Reading an antibody interface through its side chains

An isoleucine on a loop of the anaerobic ribonucleoside-triphosphate reductase-activating protein from Bacillota offers an antibody a branched, oily side chain to grip. That protein is our target, and the binder is an antibody Fv. Nothing here is measured in a lab: structures and outcomes alike are computed.

Target sequence: MKYAQIRHYDISNGLGIRTSVFFTGCTHNCYNCFNKEYQDFSYGKEFTQKEIDLIIKYIKEDEVSGLTLLGGEPLQQNVDEMCNFLSQVRKASDDVNKKIWIYSGYTYEEILEDSEKTKIISYCDILVDGRYVEILKNLRLKFRGSTNQRIIDIQQSLKMGKIIDISDYI

Starting antibody: VH: EVQLVQSGAEVKKPGASVKVSCKASGYTLTDYVTHWVRQAPGQGLEWIGGIDPGQNLQFYRRKFQGRVTMTADTSTSTVYMELSSLRSEDTAVYYCARSNAKDLYLDYWGQGTLVTVSS VL: DVQVTQSPSSLSASVGDRVTITCRSSESLYSFDGKNELSWYLHKPGKAPQLLIYEASNLASGVPDRFSGSGSGTDFTLTISSLQPEDFATYYCQQGVDAFPTFGQGTKVEIK

Predicted complex (target, then binder):
Amino acid sequence: MKYAQIRHYDISNGLGIRTSVFFTGCTHNCYNCFNKEYQDFSYGKEFTQKEIDLIIKYIKEDEVSGLTLLGGEPLQQNVDEMCNFLSQVRKASDDVNKKIWIYSGYTYEEILEDSEKTKIISYCDILVDGRYVEILKNLRLKFRGSTNQRIIDIQQSLKMGKIIDISDYI
Amino acid sequence: EVQLVQSGAEVKKPGASVKVSCKASGYTLTDYVTHWVRQAPGQGLEWIGGIDPGQNLQFYRRKFQGRVTMTADTSTSTVYMELSSLRSEDTAVYYCARSNAKDLYLDYWGQGTLVTVSS
Amino acid sequence: DVQVTQSPSSLSASVGDRVTITCRSSESLYSFDGKNELSWYLHKPGKAPQLLIYEASNLASGVPDRFSGSGSGTDFTLTISSLQPEDFATYYCQQGVDAFPTFGQGTKVEIK
């Protein structure tokens, strides 16, 4: 899998200051997509063990609250490579306050229909789901671009077998 | 209609603390990040830190870490910056300014507060 | 830390002159949404700084159109097409690409 950037200190994409990884490749084809350059699967740099080690170093800093996965579409990446990455992050961190956020153009319901996508999100804590929709744009929304998107507690949703939507509490 | 109004000038001795207030009006304080920027005599602008009251998040330039504390009182729409262990080098005009969390450009500024540190 | 460096440190110009100030960043200011997180400010003694340009090229509200910004990645320019008497000031660029903004050292524009 490839990435466009790793941002050490990102305040825009999840609660607190986060290390953010912007993967490349997306087939959602959203109108006025924020990340049009990141739709190309060949764009960016190879995501290797060097990047994994760097990200783990960053998220261990006291100033960093956790990890955010976004860019193109994180759930269209190779499942084995993504799960290898996320399993190393989980092993390296015993701190339950270091949350993993994932942004996806898929809805939670669509994700659950795919065992590989479900496996990826099972490593994560918070999902921002849904495609950006320009006509539903709202600049006052925190951590999302349009009102159709939701902020979902992944672990509680999986545990309870229903969507735990936390959008109004963020 | 957006305004940031700061507290008045302060004169302090070395080793003291100063607490500067910034009262916001015309917007909801918790929707924005409030930043503090200073300018010492003959120097440029220096960013000190910021506070996002909506997340209860404070973040400081490492140079100021341990000496600066930023707080917010959402009921009065007021942000505070406290700088401790003052030195003569802390003599400056201190500004508050606002941004959103996504794009950190400072669209509205307070009038400035002169803090003078002298023996 | 992301550093931004301005050039020149000062200049003298006459009313009506075209003035160009440059800002170079130590790292790319290109954000994930395709915007360059570079802003320009005007600062006069005894007054608060004023935002002129945001996202490299967008004119802030109420700012005269003689001001313009350009550039991308690491190299940015503020241009004043026809200098006016009220434009003598110090100008600052500022990067906002991460949680820890930094300012350039400033460019003092003096009217000759």

Binder residues carry H: or L: for the heavy or light chain, numbered sequentially along each; target residues have no prefix. Each variant is compared with the parent, the best design so far.

How does H:p.Asp52Gln + L:p.Val97Gln compare with the starting design? It is predicted to bind better and becomes the parent. In CDR-H2, H:Asp52 grazes Lys142, whereas the neutral glutamine grazes Ile11. In CDR-L3, L:Gln97 loses valine's backbone hydrogen bond to Arg7. Neither replacement makes a firm contact, so the benefit may be indirect, perhaps through a new salt bridge from H:Asp31 to Arg140.

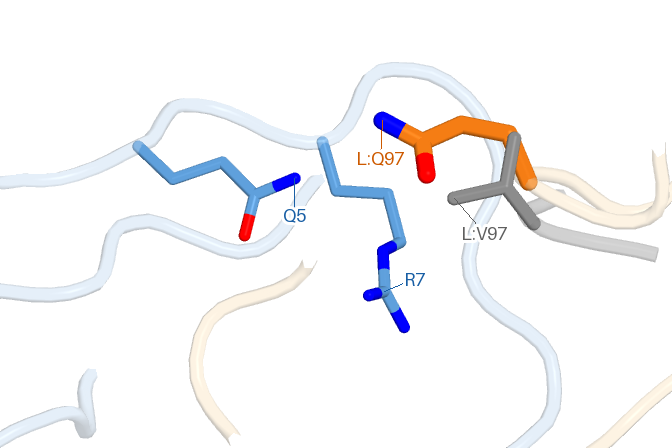
L:p.Val97Gln beside Gln5 and Arg7, with the old side chain gray, the new one orange and target residues blue. These views use one predicted model apiece and draw its polar contacts as dashes; the discussion ignores those that don't recur across predictions.

Does H:p.Gly54Thr + H:p.Leu57Arg bind more tightly than the parent? No, predicted binding is far weaker. H:Thr54 loses glycine's backbone hydrogen bond to Lys142, and H:Arg57 trades packing against Gly16 for a bond to the Glu63 backbone. The Arg140 bridge also goes. This stretch of CDR-H2 may need glycine's flexibility, leucine's hydrophobic surface, or both.

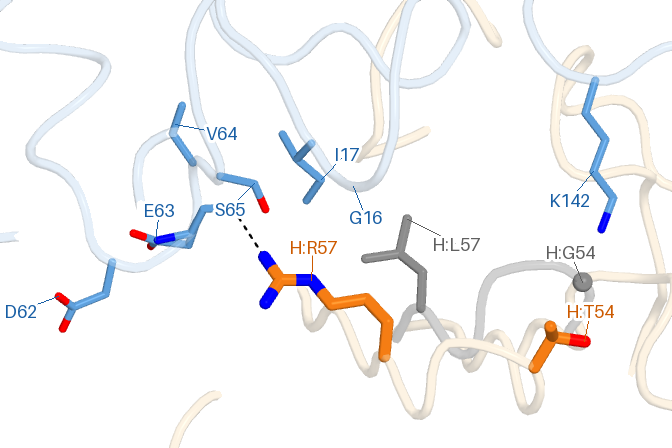
H:p.Gly54Thr + H:p.Leu57Arg with Gly16, Glu63 and Lys142.

Which way does binding move with H:p.Gln52Tyr + L:p.Phe32Tyr? Neither way in the prediction, so the parent stays. H:Tyr52 only brushes Ile11, as glutamine does. In CDR-L1, L:Tyr32 keeps the aromatic packing with Phe22 and Tyr38 and adds Arg7. Gains and losses elsewhere may cancel out.

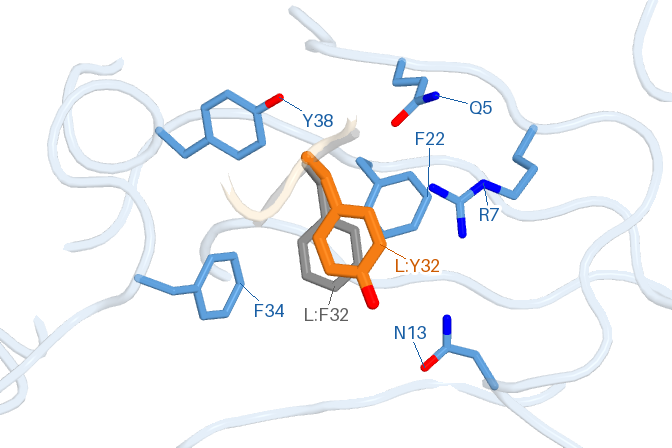
L:p.Phe32Tyr among Arg7, Phe22 and Tyr38.

Does H:p.Leu104Met + L:p.Ser31Gly help or hurt? It helps predicted binding, and both replacements carry forward. The flexible methionine in CDR-H3 rests against Ile11 as leucine does, while L:Gly31 sheds serine's faint contacts with Arg7 and Asn35. H:Gln55, H:Leu57 and H:Ala101 now engage Ile11 too, suggesting a snugger fit around it.

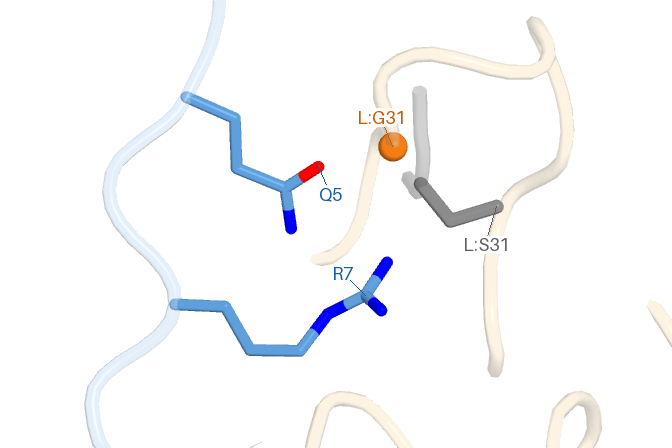
L:p.Ser31Gly near Gln5 and Arg7.

What does H:p.Gln55Leu + L:p.Tyr30Leu + L:p.Phe32Tyr + L:p.Lys35Thr do to affinity? Predicted affinity falls sharply. H:Leu55 still meets Phe143 but cannot make glutamine's hydrogen bonds to the Ile11 and Gly16 backbone. L:Leu30 gives up tyrosine's bond to Glu37 and contact with Tyr38, and L:Tyr32 loses Ala4 and Gly71. Neither L:Lys35 nor its replacement engages the target. The lost polar anchors are plausible causes.

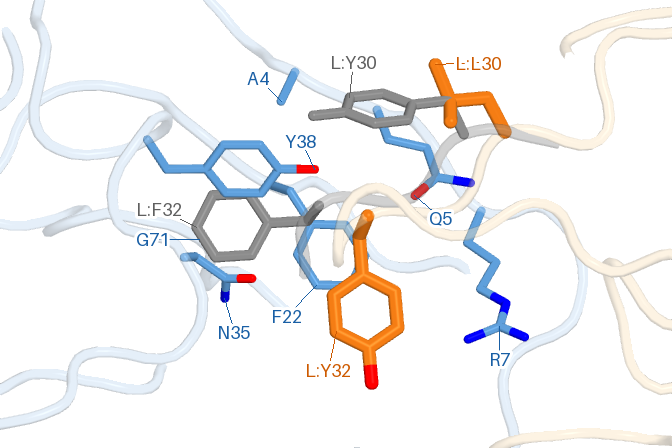
L:p.Tyr30Leu + L:p.Phe32Tyr with Gln5, Phe22 and Tyr38.

Following L:p.Asp33Glu + L:p.Pro101Leu, how does the binder compare with the parent? It is expected to bind worse. L:Asp33 skims Phe34 and Asn35; the longer glutamate lies against the former and forms a backbone hydrogen bond with the latter. L:Leu101, like proline, makes no lasting contact. Neighboring L:Phe32 loses Ala4, Gly71 and its bond to Gln5, which may outweigh the gains.

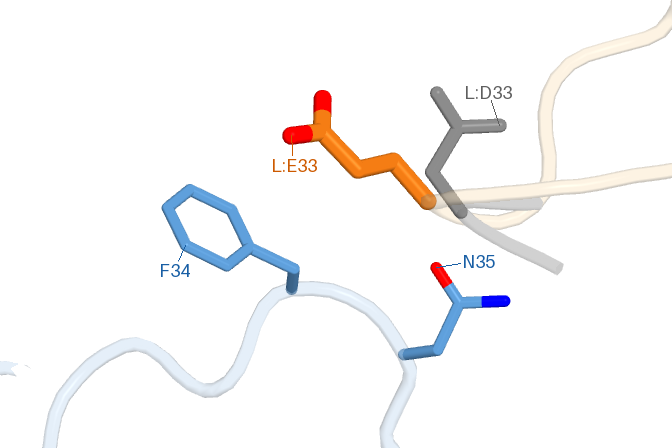
L:p.Asp33Glu beside Phe34 and Asn35.

Is binding tighter with H:p.Lys102Asn + L:p.Phe100Pro? No, it is predicted to be much weaker. In the parent, H:Lys102 just reaches Ser12, while L:Phe100 covers Tyr9 and Ile17. The variant cannot be placed reliably, so its contacts are unknown. Proline removes an aromatic ring and constrains the backbone, either of which could upset CDR-L3.

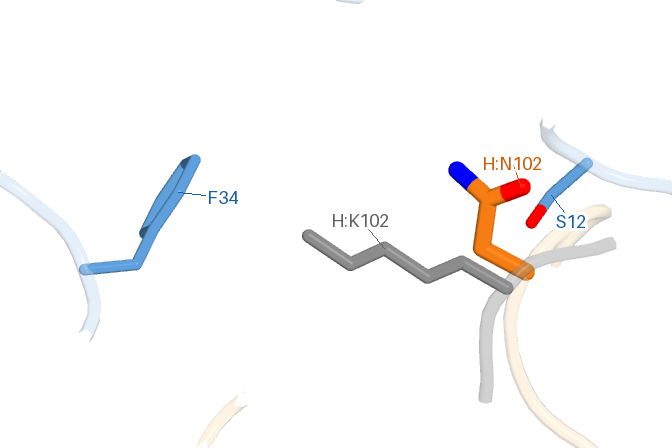
H:p.Lys102Asn near Ser12 and Phe34, with the variant laid onto the parent's pose.

In which direction does H:p.Met104Leu + L:p.Phe32Tyr take binding? Downward: modelled binding deteriorates. H:Leu104 keeps methionine's contact with Ile11. L:Tyr32 holds Phe22 and Tyr38 but loses Ala4, Gly71 and the backbone bond to Asn35. Its hydroxyl may fit poorly here, though the two effects cannot be separated.

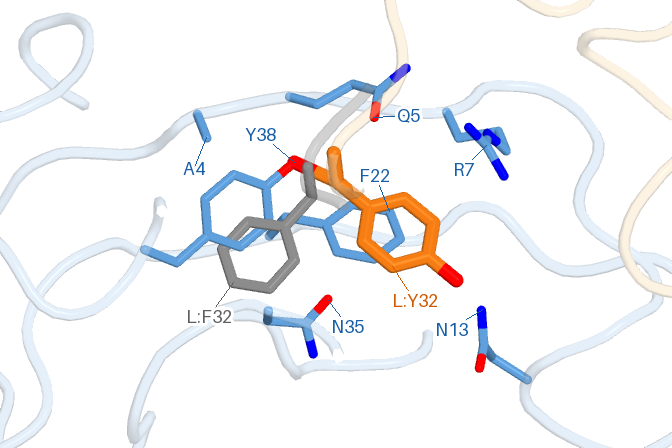
L:p.Phe32Tyr with Ala4, Phe22, Asn35 and Tyr38.

Is H:p.Leu57Trp + L:p.Phe32Tyr a help or a hindrance? It hurts predicted binding badly. The parent's H:Leu57 nestles against Ile11, Gly16 and Ile17, and L:Phe32 against Phe22 and Tyr38. No dependable arrangement emerges for the variant, so crowding by the bulky tryptophan is only a guess.

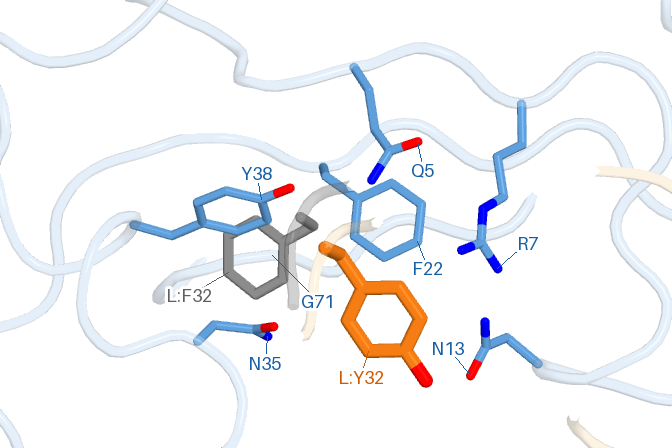
L:p.Phe32Tyr near Phe22, Tyr38 and Gly71.

How does H:p.Val33Phe + H:p.Lys102Met + L:p.Asp33Tyr + L:p.Gly34Leu affect affinity? Computed affinity decreases greatly. Glancing contacts become firmer: H:Phe33 with Ile11, H:Met102 with Ser12, L:Tyr33 with Phe34, and L:Leu34 with Asn35 as well as Cys33 and Phe34. But the antibody shifts, losing the Arg140 bridge and the bonds from H:Gly54 to Lys142 and H:Gln55 to Ile11. The added bulk seems to displace existing anchors.

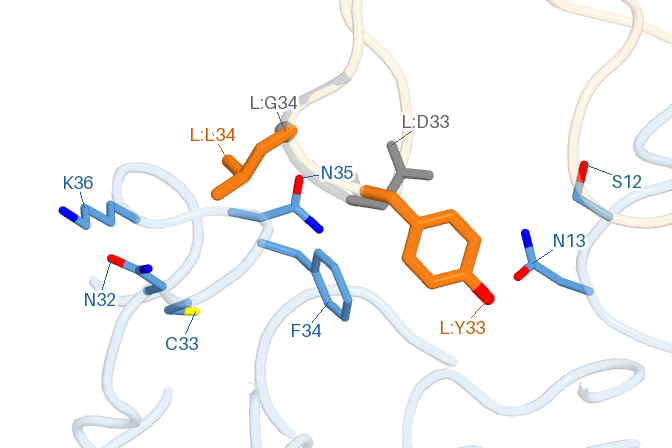
L:p.Asp33Tyr + L:p.Gly34Leu by Cys33, Phe34 and Asn35, with the parent laid onto the new pose.

How does H:p.Ala101His + L:p.Ala99Val fare against the parent? It is predicted to bind far worse. Both alanines touch Ile11, and L:Ala99 also lies against Tyr9, pairing with it backbone to backbone. The variant's placement is uncertain, but such close approaches probably leave little room for larger side chains.

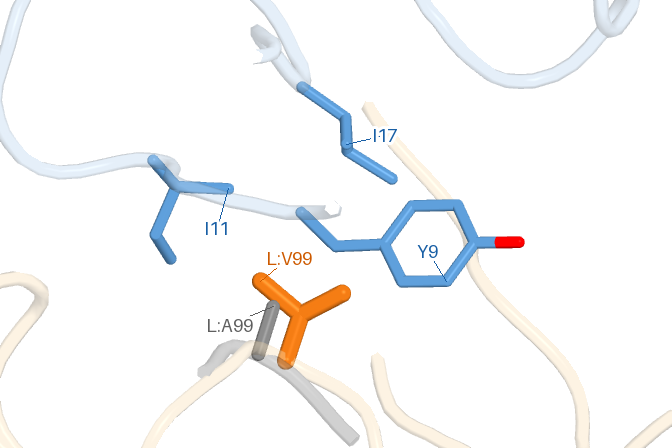
L:p.Ala99Val among Tyr9, Ile11 and Ile17.

Does H:p.Met104Leu + L:p.Gly31Ser + L:p.Asp33Glu + L:p.Pro101Leu tighten binding? Yes, predicted binding is tighter, and this becomes the parent. L:Glu33 swaps aspartate's faint contacts for a salt bridge with Arg7. The restored L:Ser31 also brushes Arg7, H:Leu104 touches Ile11 more lightly than methionine, and L:Leu101 has no stable partner. The same glutamate and leucine pair loses earlier, so its value apparently depends on one or both reversions; perhaps serine shapes CDR-L1 so that glutamate reaches Arg7.

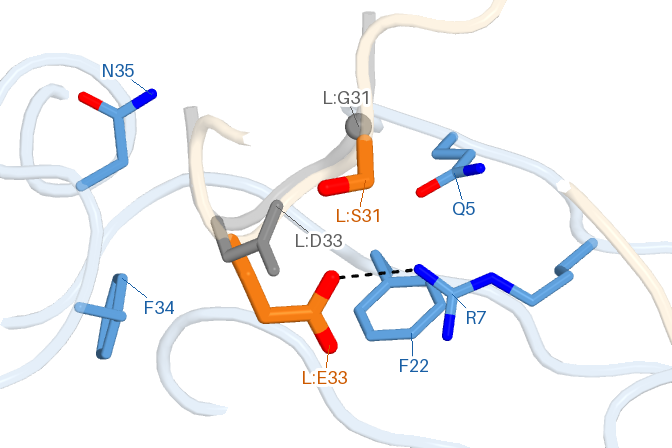
L:p.Gly31Ser + L:p.Asp33Glu with Gln5, Arg7, Phe34 and Asn35.

Where does binding go with H:p.Phe59Val + L:p.Asp98Asn? Downward, by prediction. H:Phe59 spans Ile11 and Ile17, but the smaller valine reaches only Ile17. L:Asn98 stays against Tyr9, without aspartate's charge. L:Phe100 also loses Ile17, so thinner hydrophobic cover is a likely explanation.

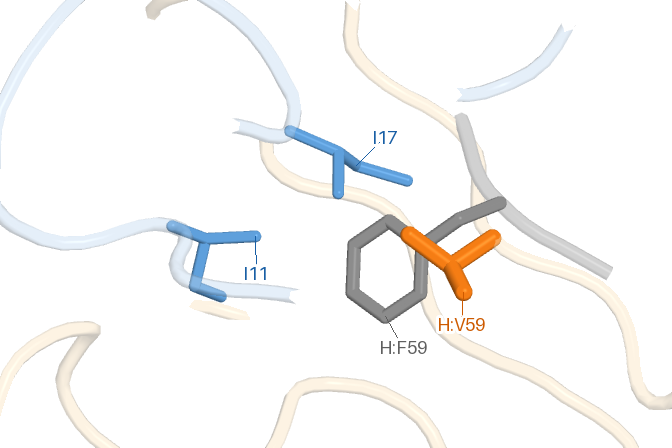
H:p.Phe59Val beside Ile11 and Ile17.

Does H:p.Thr28His + L:p.Tyr30Asn help or hurt? Neither: computed binding is about the same, and the parent stays. H:His28 grazes Arg140 just as threonine does. L:Asn30 loses tyrosine's hydrogen bond to Asn35 and its packing with Tyr38, which suggests those contacts are dispensable here.

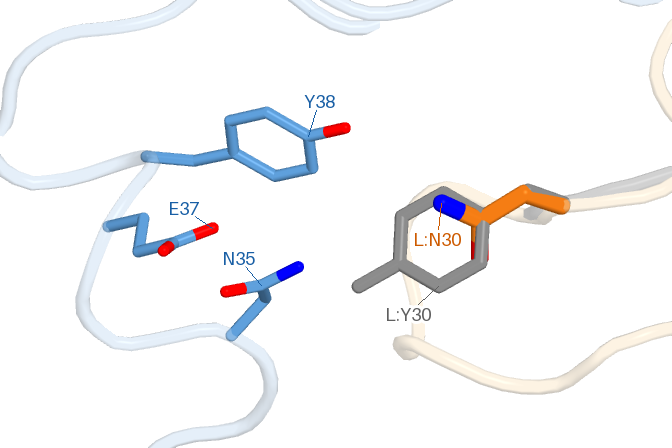
L:p.Tyr30Asn near Asn35, Glu37 and Tyr38.

What is the effect of H:p.Phe59Trp + L:p.Phe32Leu on affinity? Predicted affinity drops steeply. H:Trp59 still covers Ile11 and Ile17. L:Leu32 keeps Phe22, Tyr38 and Gly71, exchanging Ala4 and Gln5 for Leu70 and Asn35. However, H:Gly54 lets go of Lys142, and H:Gln55 of Ile11 and Phe143. Tryptophan may push CDR-H2 aside, and losing the light chain's aromatic ring could also matter.

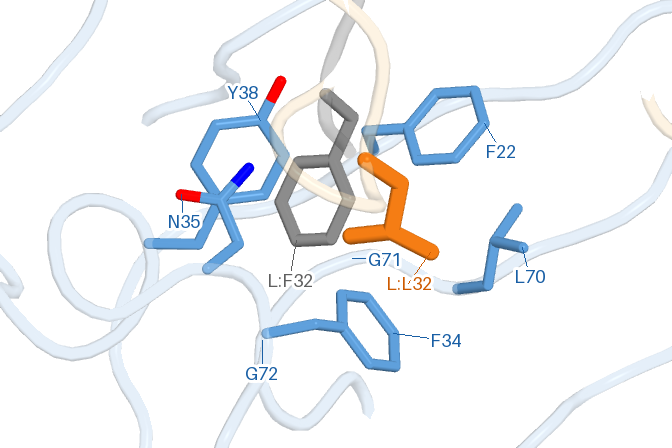
L:p.Phe32Leu among Phe22, Tyr38, Leu70 and Gly71.

After L:p.Glu33Asn + L:p.Phe100Leu, how does binding compare with the parent's? It is predicted to be worse. The shorter, neutral L:Asn33 cannot form the Arg7 salt bridge and merely skims Phe34. L:Leu100 keeps Tyr9 but falls short of Ile17. Either loss could contribute, as could the broken bridge between H:Arg62 and Glu63.

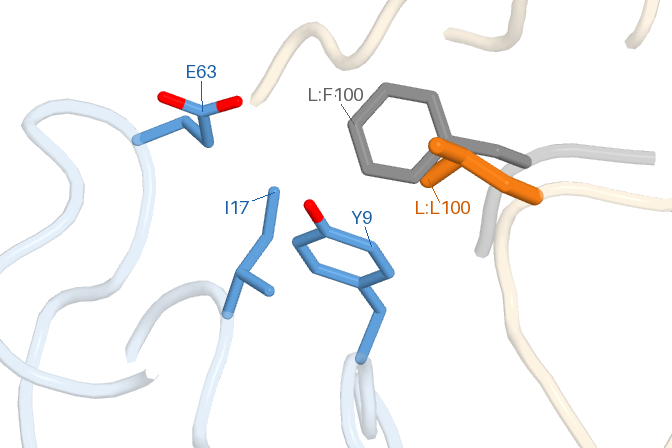
L:p.Phe100Leu with Tyr9, Ile17 and Glu63.

The best design overall is H:p.Asp52Gln + L:p.Asp33Glu + L:p.Val97Gln + L:p.Pro101Leu. It is predicted to bind far better than the start, with a confidently modelled interface.

Its sequence: VH: EVQLVQSGAEVKKPGASVKVSCKASGYTLTDYVTHWVRQAPGQGLEWIGGIQPGQNLQFYRRKFQGRVTMTADTSTSTVYMELSSLRSEDTAVYYCARSNAKDLYLDYWGQGTLVTVSS VL: DVQVTQSPSSLSASVGDRVTITCRSSESLYSFEGKNELSWYLHKPGKAPQLLIYEASNLASGVPDRFSGSGSGTDFTLTISSLQPEDFATYYCQQGQDAFLTFGQGTKVEIK

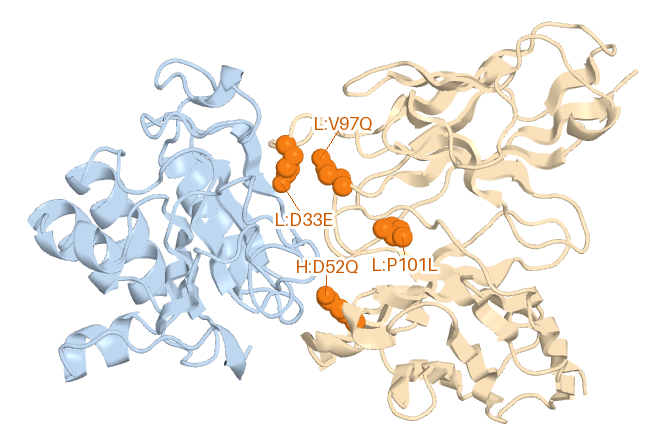
The whole final complex, with the target pale blue, the binder pale orange and side chains that differ from the start as orange spheres.

The predictions favor well-fitted hydrophobic cover over Tyr9, Ile11 and Ile17: medium-sized H:Leu57, aromatic H:Phe59 and L:Phe100, and small H:Ala101 and L:Ala99. Against Phe22 and Tyr38 they favor L:Phe32, since no variant replacing it comes out ahead.

Around this core, they favor H:Gly54 beside Lys142, the H:Gln55 amide bonding to the target's backbone, and complementary charges: H:Asp31 for Arg140, H:Arg62 for Glu61 and Glu63, and L:Glu33 for Arg7, the last in the company of L:Ser31 and H:Leu104. They disfavor bulk at close contacts, shrinking the phenylalanines, and trading polar anchors for extra hydrophobic surface. Because every variant combines replacements, each preference for a single position remains an inference.